A tryptophan in a loop is the most distinctive residue on the surface considered here. The target is methylated-DNA--[protein]-cysteine S-methyltransferase, a DNA repair protein from Bacillaceae.

Target sequence: MNTFYRNVKVPVFGNVYLISTEKGLSHILVSKSEFAQFQLRHYVQEGDAESWAAKAEQELLDYFAGNRTNFEVPLDIMTGTPFQRQVWAVLSTIPYGEVWSYADVARAINNPKAVRAVGQANRANPIPVIVPCHRVIGKSGKLTGYAGKQIGLKEELLQLEGMNAQNGMLIRG

Starting design, a 74-residue minibinder: EPDPFARYVSPELRERIAERARELVAENPDLDLNTLMRRFARWLRRRLSPRDRRRAINGYYLALLDAYDEERAR

Folding the sequences together gives this model.
């Protein structure tokens, strides 16, 4: 399986590394350290304009510019447990400018008691932004860790999408 | 067990949703579940309000998953 990358600078995140296969986008790595660790385990080469990584690059730039609300690039998620992959598939249904609770996601995969495990799967998302884990929030409107780290990133993404997110809370109007 | 669509979606629309799920999977045998779900949700947005989508989410996810699993078993 050939893998290809593009390095792109985007608002909110700074430099990110888009990883694709022949079938689609498989990862968005949000640091040079993550990319270096990926390179230790996988041969990866810079993608040309035909690569899915290059298509994802353009779609992300359009998204951060406010010119795109839906992504078209196909995905090739080959990692994660069956449970995690089901969660990520449901995340892909949450539209731009909308949010769901973790309980909503748990119900969507027909496992309504698995709210905590959904949160863990949400944080383990290999393709942030495009698989919209930032659109899942606490029931009270509380923003929880984005990729296990910075609530500020989640807040900025929600603001980009036209929502009133501030001080760790989504304010519903 | 109650049909998760029964309270929120007319019988006619339920049939159309299930049919669309099968068509989408058959037309795109190489696409992964995430990409299929993204496209299916886009189609549903033209037919269901945000509230109705949340209320019927289990039903349409299961419709797509059933079609997806059936196609991959071929």
């Amino acid at each position: 399986m050939n893998t290809f990358y593009r390095n792109v600078k985007v608002p909110v995140f700074g430099n990110v590394y888009l990883i694709s296969t022949e079938k689609g986008l498989s990862h968005i790595l949000v640091s040079k350290s993550e990319f270096a660790q990926f390179q230790l385990r996988h041969y990866v080469q810079e993608g040309d304009a035909e690569s899915w990584a290059a298509k994802a690059e353009q779609e992300l730039l359009d998204y951060f510019a406010g010119n795109r609300t839906n992504f078209e690039v196909p995905l090739d998620i080959m990692t994660g447990t069956p449970f995690q992959r089901q969660v990520w598939a449901v995340l892909s249904t949450i539209p731009y400018g909308e949010v769901w609770s973790y309980a909503d996601v748990a119900r969507a995969i027909n496992n309504p008691k698995a709210v905590r495990a959904v949160g863990q799967a949400n944080r383990a998302n290999p393709i942030p932004v495009i698989v919209p884990c930032h659109r899942v929030i606490g029931k009270s409107g509380k923003l929880t860790g984005y990729a296990g780290k910075q609530i500020g990133l989640k807040e900025e993404l929600l603001q980009l999408e036209g929502m009133n997110a501030q001080n760790g809370m989504l304010i519903r109007g | 067990e109650p049909d998760p669509f029964a309270r929120y979606v007319s019988p006619e629309l339920r049939e159309r949703i299930a049919e669309r799920a099968r068509e989408l999977v058959a037309e795109n045998p190489d696409l992964d579940l995430n990409t299929l779900m993204r496209r299916f949700a886009r189609w549903l947005r033209r037919r269901l309000s945000p509230r109705d989508r949340r209320r019927a989410i289990n039903g349409y996810y299961l419709a797509l998953l059933d079609a997806y699993d059936e196609e991959r078993a071929r």

Structures and outcomes alike come from computational prediction, with no assay behind them. The starting design, which has no reliable pose on the target, begins as the current lead.

## Round 1: positions 34 and 54

Together, the binder mutations N34->K and R54->K underperform in silico. They sit in helices 2 and 3, respectively. Neither design docks convincingly, so contacts cannot explain the result.

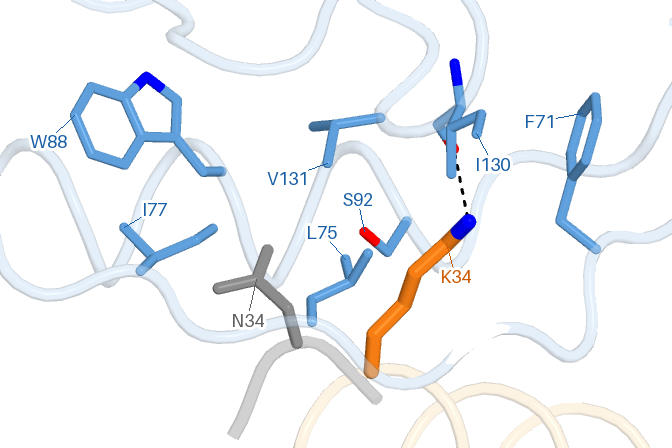
N34->K near target L75, I77, W88 and S92, with the old side chain gray, the new one orange and target residues blue. Here and below, any dashes link polar atoms that lie close in one sampled model; a bond that most other predictions lack is treated as absent in the text.

## Round 2: positions 35 and 39

The predicted effect of T35->P with R39->M is negative. Proline may disturb helix 2, where both sit, but without a dependable pose that is conjecture. The starting design remains the current lead.

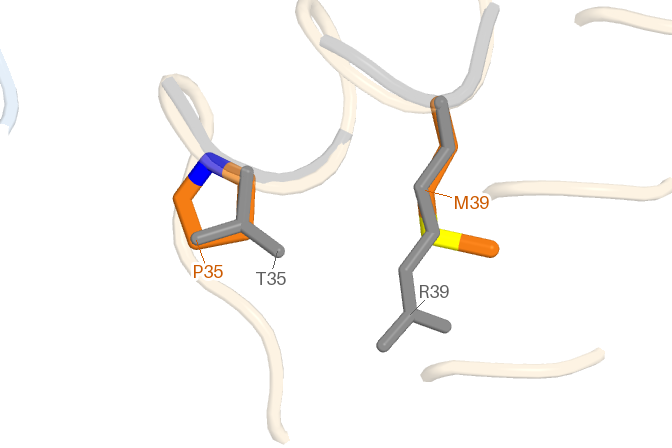
T35->P and R39->M, with the old binder laid onto the new pose and no target residue near enough to draw.

## Round 3: positions 31 and 45

L31->F with R45->Q is predicted to stabilize the complex, and both carry forward. A credible pose emerges, with the binder's loop residue F31 against target P74 and its helix 2 residue Q45 against target P95. Aromatic rings often pack well on proline, although either mutation could account for the gain.

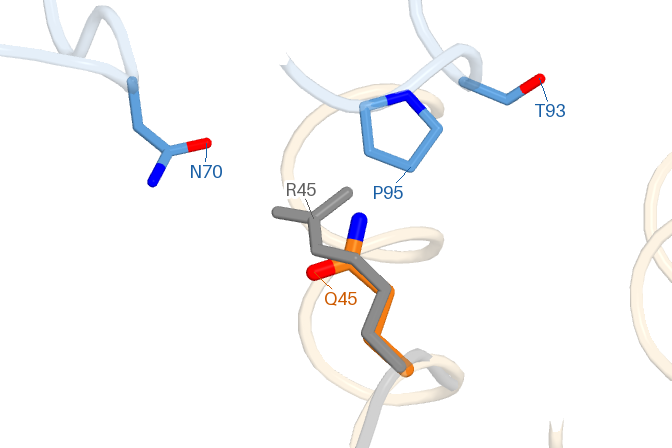
R45->Q beside target N70, T93 and P95.

## Round 4: positions 31, 32 and 65

F31->V, D32->N and L65->A are jointly expected to hurt. In the current lead, F31 meets target P74, D32 meets target L75, and L65 in helix 3 grazes target Q86. The variant cannot be placed reliably, perhaps because the altered loop fits less well.

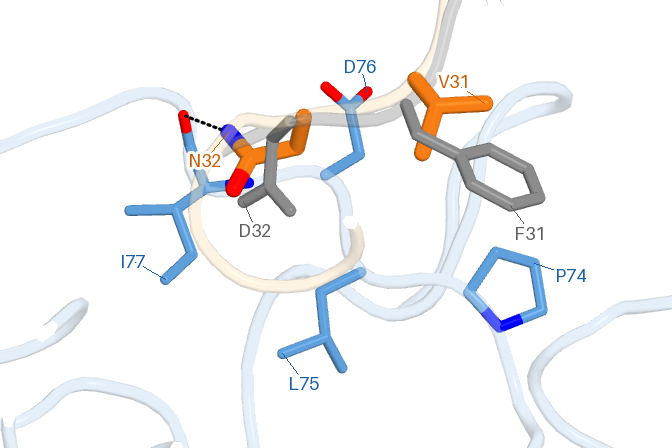
D32->N and F31->V near target P74, L75, D76 and I77.

## Round 5: position 54

R54->D is predicted to destabilize the complex. The helix 3 arginine lies against the target's loop tryptophan, W100, and with aspartate the pose becomes uncertain. A short acid probably covers the ring poorly and may be repelled by nearby target E98.

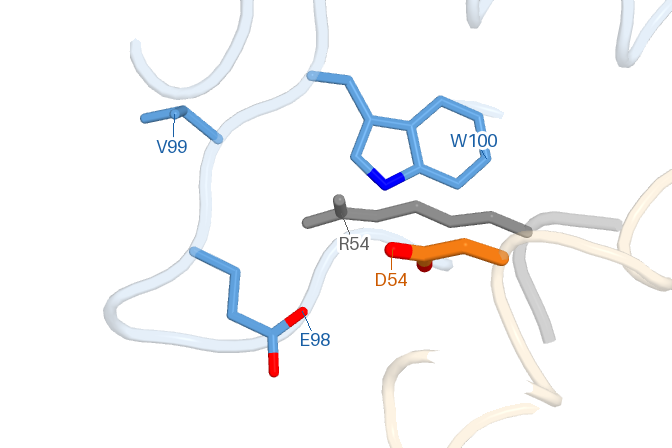
R54->D beside target E98, V99 and W100.

## Round 6: positions 33, 50 and 62

The combination of L33->F, P50->R and L62->F is predicted to be highly advantageous and becomes the current lead. Where P50 only brushes target E98, R50 packs against it and forms a salt bridge. F33 keeps the leucine's contact with target A89, and F62 gains a faint one with target Q86.

Elsewhere, binder R38 meets target E72, binder D32 settles against target D76 despite their like charges, and binder N58 leaves target N110. The salt bridge is a plausible contributor, but its share is not isolated.

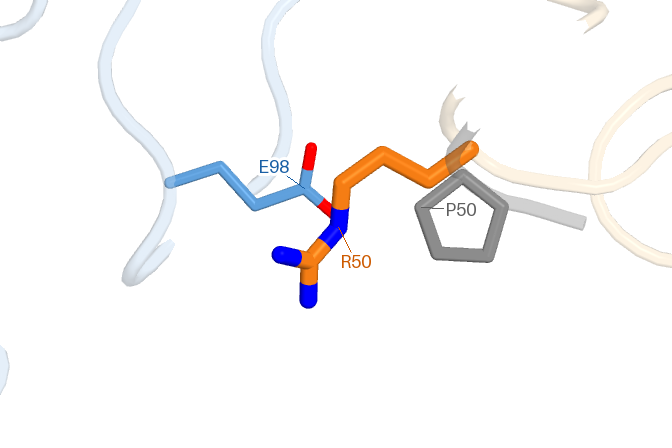
P50->R beside target E98.

## Round 7: positions 35, 57 and 61

T35->P, I57->L and Y61->F have a strongly negative predicted effect, leaving no trustworthy pose. In the current lead, T35 rests on target P74 and hydrogen-bonds to the backbone of target L75. I57 fits among target V90, T93, W100 and A108, while Y61 meets target Q86. Removing two hydroxyls and reshaping a packed side chain could disrupt both helices' contacts.

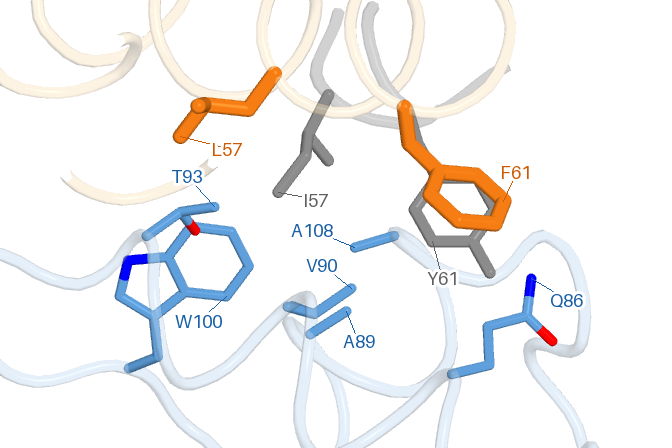
I57->L and Y61->F, laid onto the earlier design's pose, near target Q86, V90, T93 and W100.

## Round 8: position 32

On its own, D32->N is predicted to be damaging. Asparagine still touches target L75 and removes the charge conflict with target D76, but it loses both the packing on that residue and the hydrogen bond to the backbone of target I77. Those contacts apparently outweigh the repulsion, possibly because a carboxylate is the stronger hydrogen-bond acceptor.

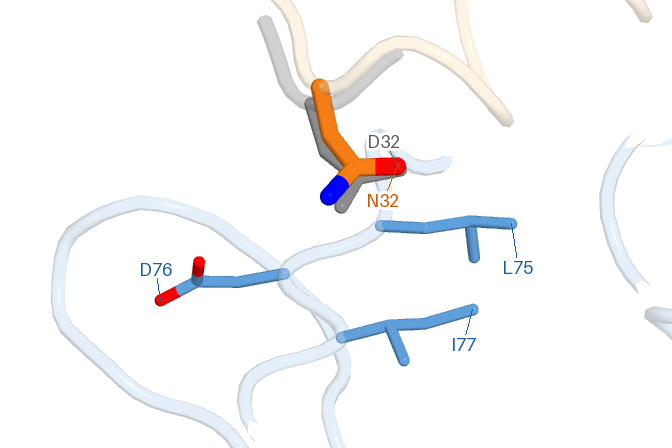
D32->N beside target L75, D76 and I77.

## Round 9: positions 2, 34, 57 and 60

The variant with P2->I, N34->Q, I57->R and Y60->V outperforms the current lead in silico and replaces it. N34 touches target I77 and A89 and hydrogen-bonds to target S92. The longer Q34 also reaches target L75 and W88, and bonds to the backbone of target A89.

R57 trades some of isoleucine's packing for a salt bridge with target D104, staying on target W100 but approaching the like-charged target R107. I2 and V60 merely graze target N110 and T93, respectively. Better reach and charge pairing may explain the gain, though neighboring contacts also shift and no mutation is tested alone.

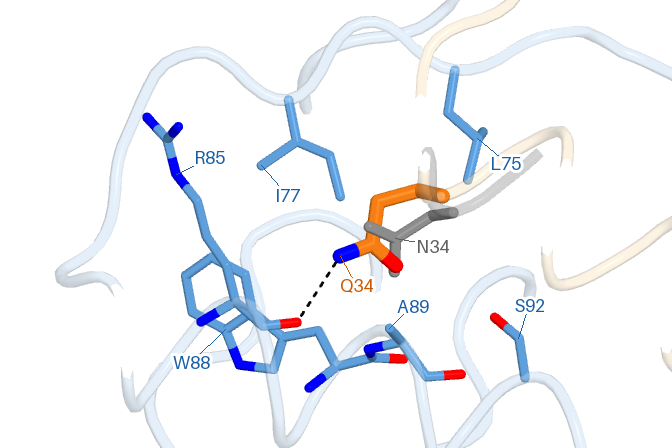
N34->Q among target L75, I77, W88, A89 and S92.

## Round 10: positions 35, 41, 61 and 62

T35->V, A41->H, Y61->Q and F62->S are expected to hurt badly, and the pose is no longer well defined. Valine lacks the hydroxyl that T35 can offer the target backbone, and histidine may crowd the spot where A41 meets target T93. The binder also loses two rings, Y61 on target Q86, A89 and V90, and F62 on target I109 and N110. Any of these could matter.

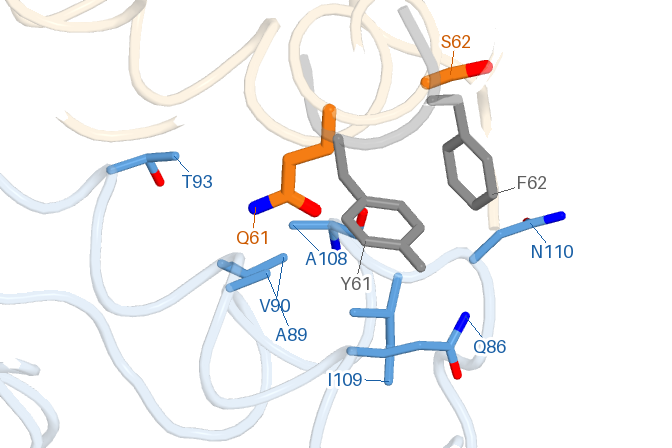
Y61->Q and F62->S, laid onto the earlier design's pose, near target Q86, V90, I109 and N110.

## Round 11: positions 45, 50, 57 and 58

Q45->R, R50->P, R57->Q and N58->P are predicted to destabilize the complex greatly, with no credible docking. The set removes arginines that pair with target E98 and D104, along with the glutamine on target P95. Proline may also distort helix 3 where N58 meets target R107 and A108.

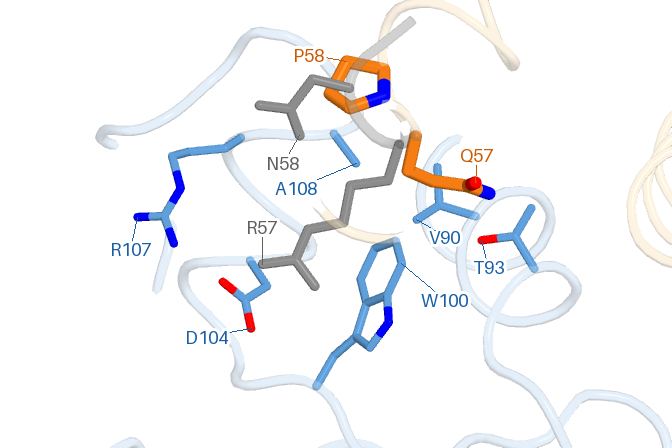
R57->Q and N58->P, laid onto the earlier design's pose, near target W100, D104, R107 and A108.

## Round 12: positions 2, 42, 53 and 58

For I2->M, R42->M, R53->K and N58->H, the predicted effect is negative. M42 still touches target N70 but cannot keep the salt bridge to target E72, which binder R39 also loses. K53 drops the bridge to target E98, and M2 makes no lasting contact. H58 adds packing on target W100, seemingly too little to offset the lost charge pairs.

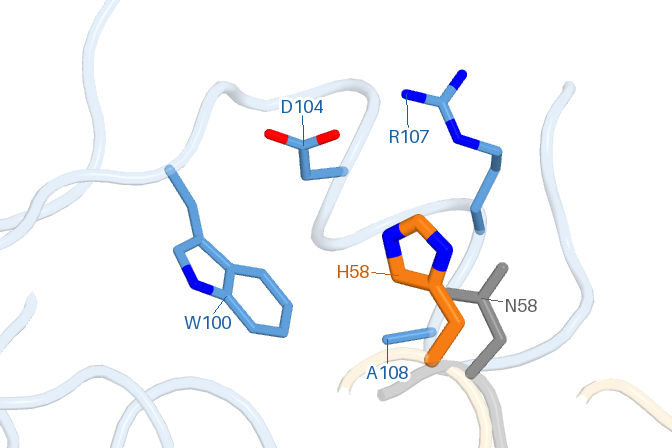
N58->H beside target W100, D104, R107 and A108.

## Round 13: position 31

F31->Y is predicted to be tolerated, with essentially no change. Either ring rests on target P74, suggesting that the hydroxyl adds little. The current lead keeps phenylalanine.

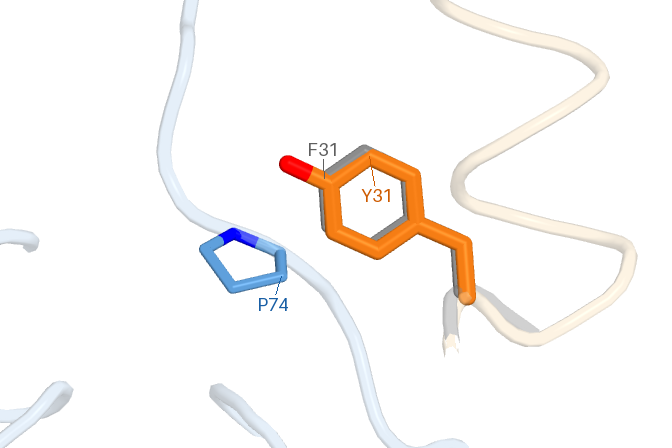
F31->Y beside target P74.

## Round 14: positions 35, 37 and 53

T35->A, M37->S and R53->I together are predicted to be severely damaging. The variant's placement is unreliable, so only the old contacts offer clues. Alanine removes the threonine hydroxyl near target L75, serine probably cannot cover target A89 and T93 as M37 does, and isoleucine has no charge to pair with target E98.

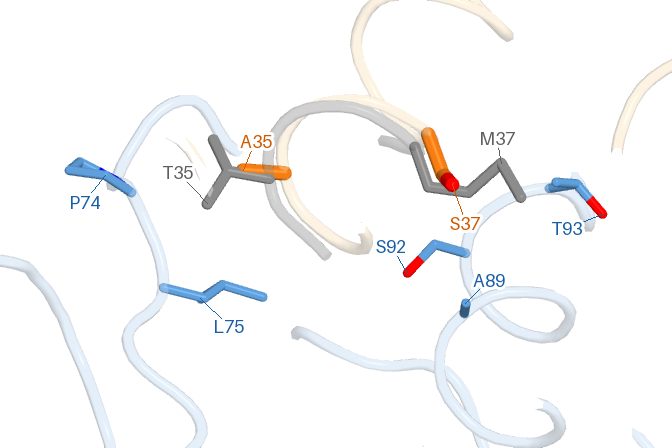
M37->S and T35->A, laid onto the earlier design's pose, near target P74, L75, A89 and T93.

## Round 15: positions 53 and 58

R53->K with N58->Q underperforms in silico by a wide margin. Lysine again fails to hold target E98, while Q58 keeps contact with target R107 but loses target A108. Arginine's reach and forked tip may matter beyond its charge, though the loss cannot be assigned to position 53 alone.

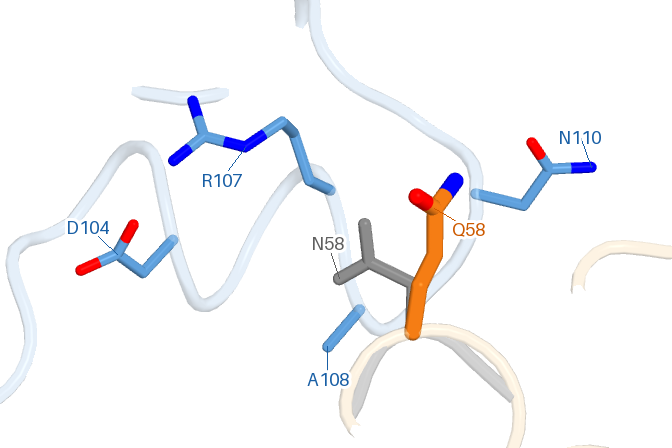
N58->Q near target D104, R107, A108 and N110.

## Round 16: positions 37, 53, 61 and 62

A large negative effect is predicted for M37->Q, R53->H, Y61->F and F62->E, and no dependable pose remains. Polar groups replace hydrophobic ones facing target A89, T93 and I109, and the short, mostly neutral histidine is unlikely to pair with target E98. The role of the binder's Y61 hydroxyl stays unresolved.

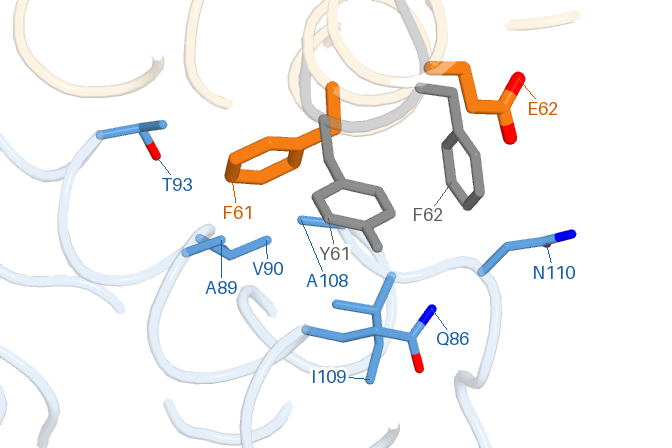
Y61->F and F62->E, laid onto the earlier design's pose, near target Q86, A89, I109 and N110.

## Round 17: position 38

R38->Q is expected to help and is kept. In helix 2, arginine hydrogen-bonds to the backbone of target F71, E72 and V73, whereas glutamine only skims these residues and target L75, S92 and I130. Binder R39 also loses its salt bridge to target E72, and binder Q34 its packing on target A89. These contacts do not explain the gain.

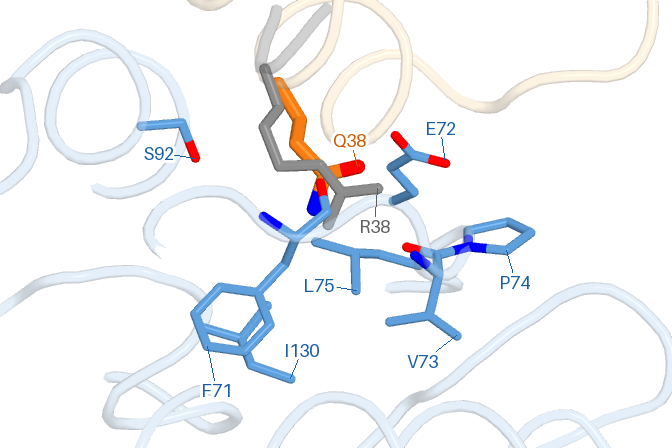
R38->Q near target F71, E72, V73, L75, S92 and I130.

## The resulting design

The round 17 design is the best overall, far outperforming the start in silico with a confidently predicted interface. It carries P2->I, L31->F, L33->F, N34->Q, R38->Q, R45->Q, P50->R, I57->R, Y60->V and L62->F.

Final sequence: EIDPFARYVSPELRERIAERARELVAENPDFDFQTLMQRFARWLQRRLSRRDRRRARNGVYFALLDAYDEERAR

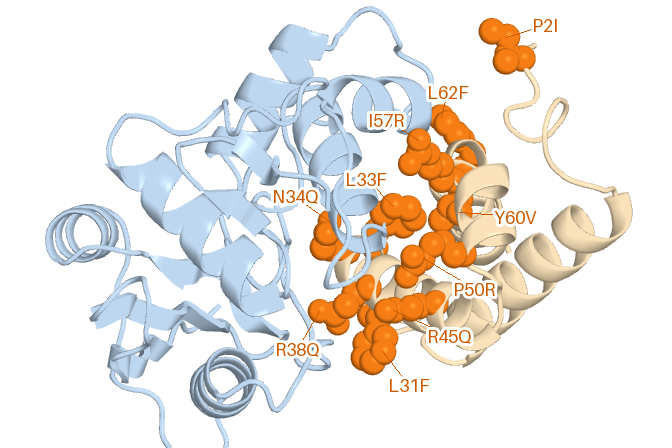
The whole final complex, with the target pale blue, the binder pale orange and side chains that differ from the start as orange spheres.

## What this target wants

Around the start of binder helix 2, the predictions favor polar side chains that hydrogen-bond to the target backbone: D32 to target I77, T35 to target L75, and Q34 to target W88 and A89. Glutamine is also preferred over arginine at binder position 38, for unclear reasons.

Over the target's helices, they favor hydrophobic packing. Binder F33, M37 and the small A41 cover target A89 and T93, while the rings of binder Y61 and F62 extend that cover to target Q86, V90, I109 and N110.

Opposite the target's acids, they favor arginine. Binder R42 pairs with target E72, binder R50 and R53 with target E98, and binder R57 with target D104 while lying on target W100.

Single mutations argue against asparagine at binder position 32 and aspartate at 54. With less certainty, because these changes come in groups, the predictions also disfavor proline at 35 or 58, polar replacements at 37 or 62, and substitutions of binder T35, R53 or Y61, even conservative ones.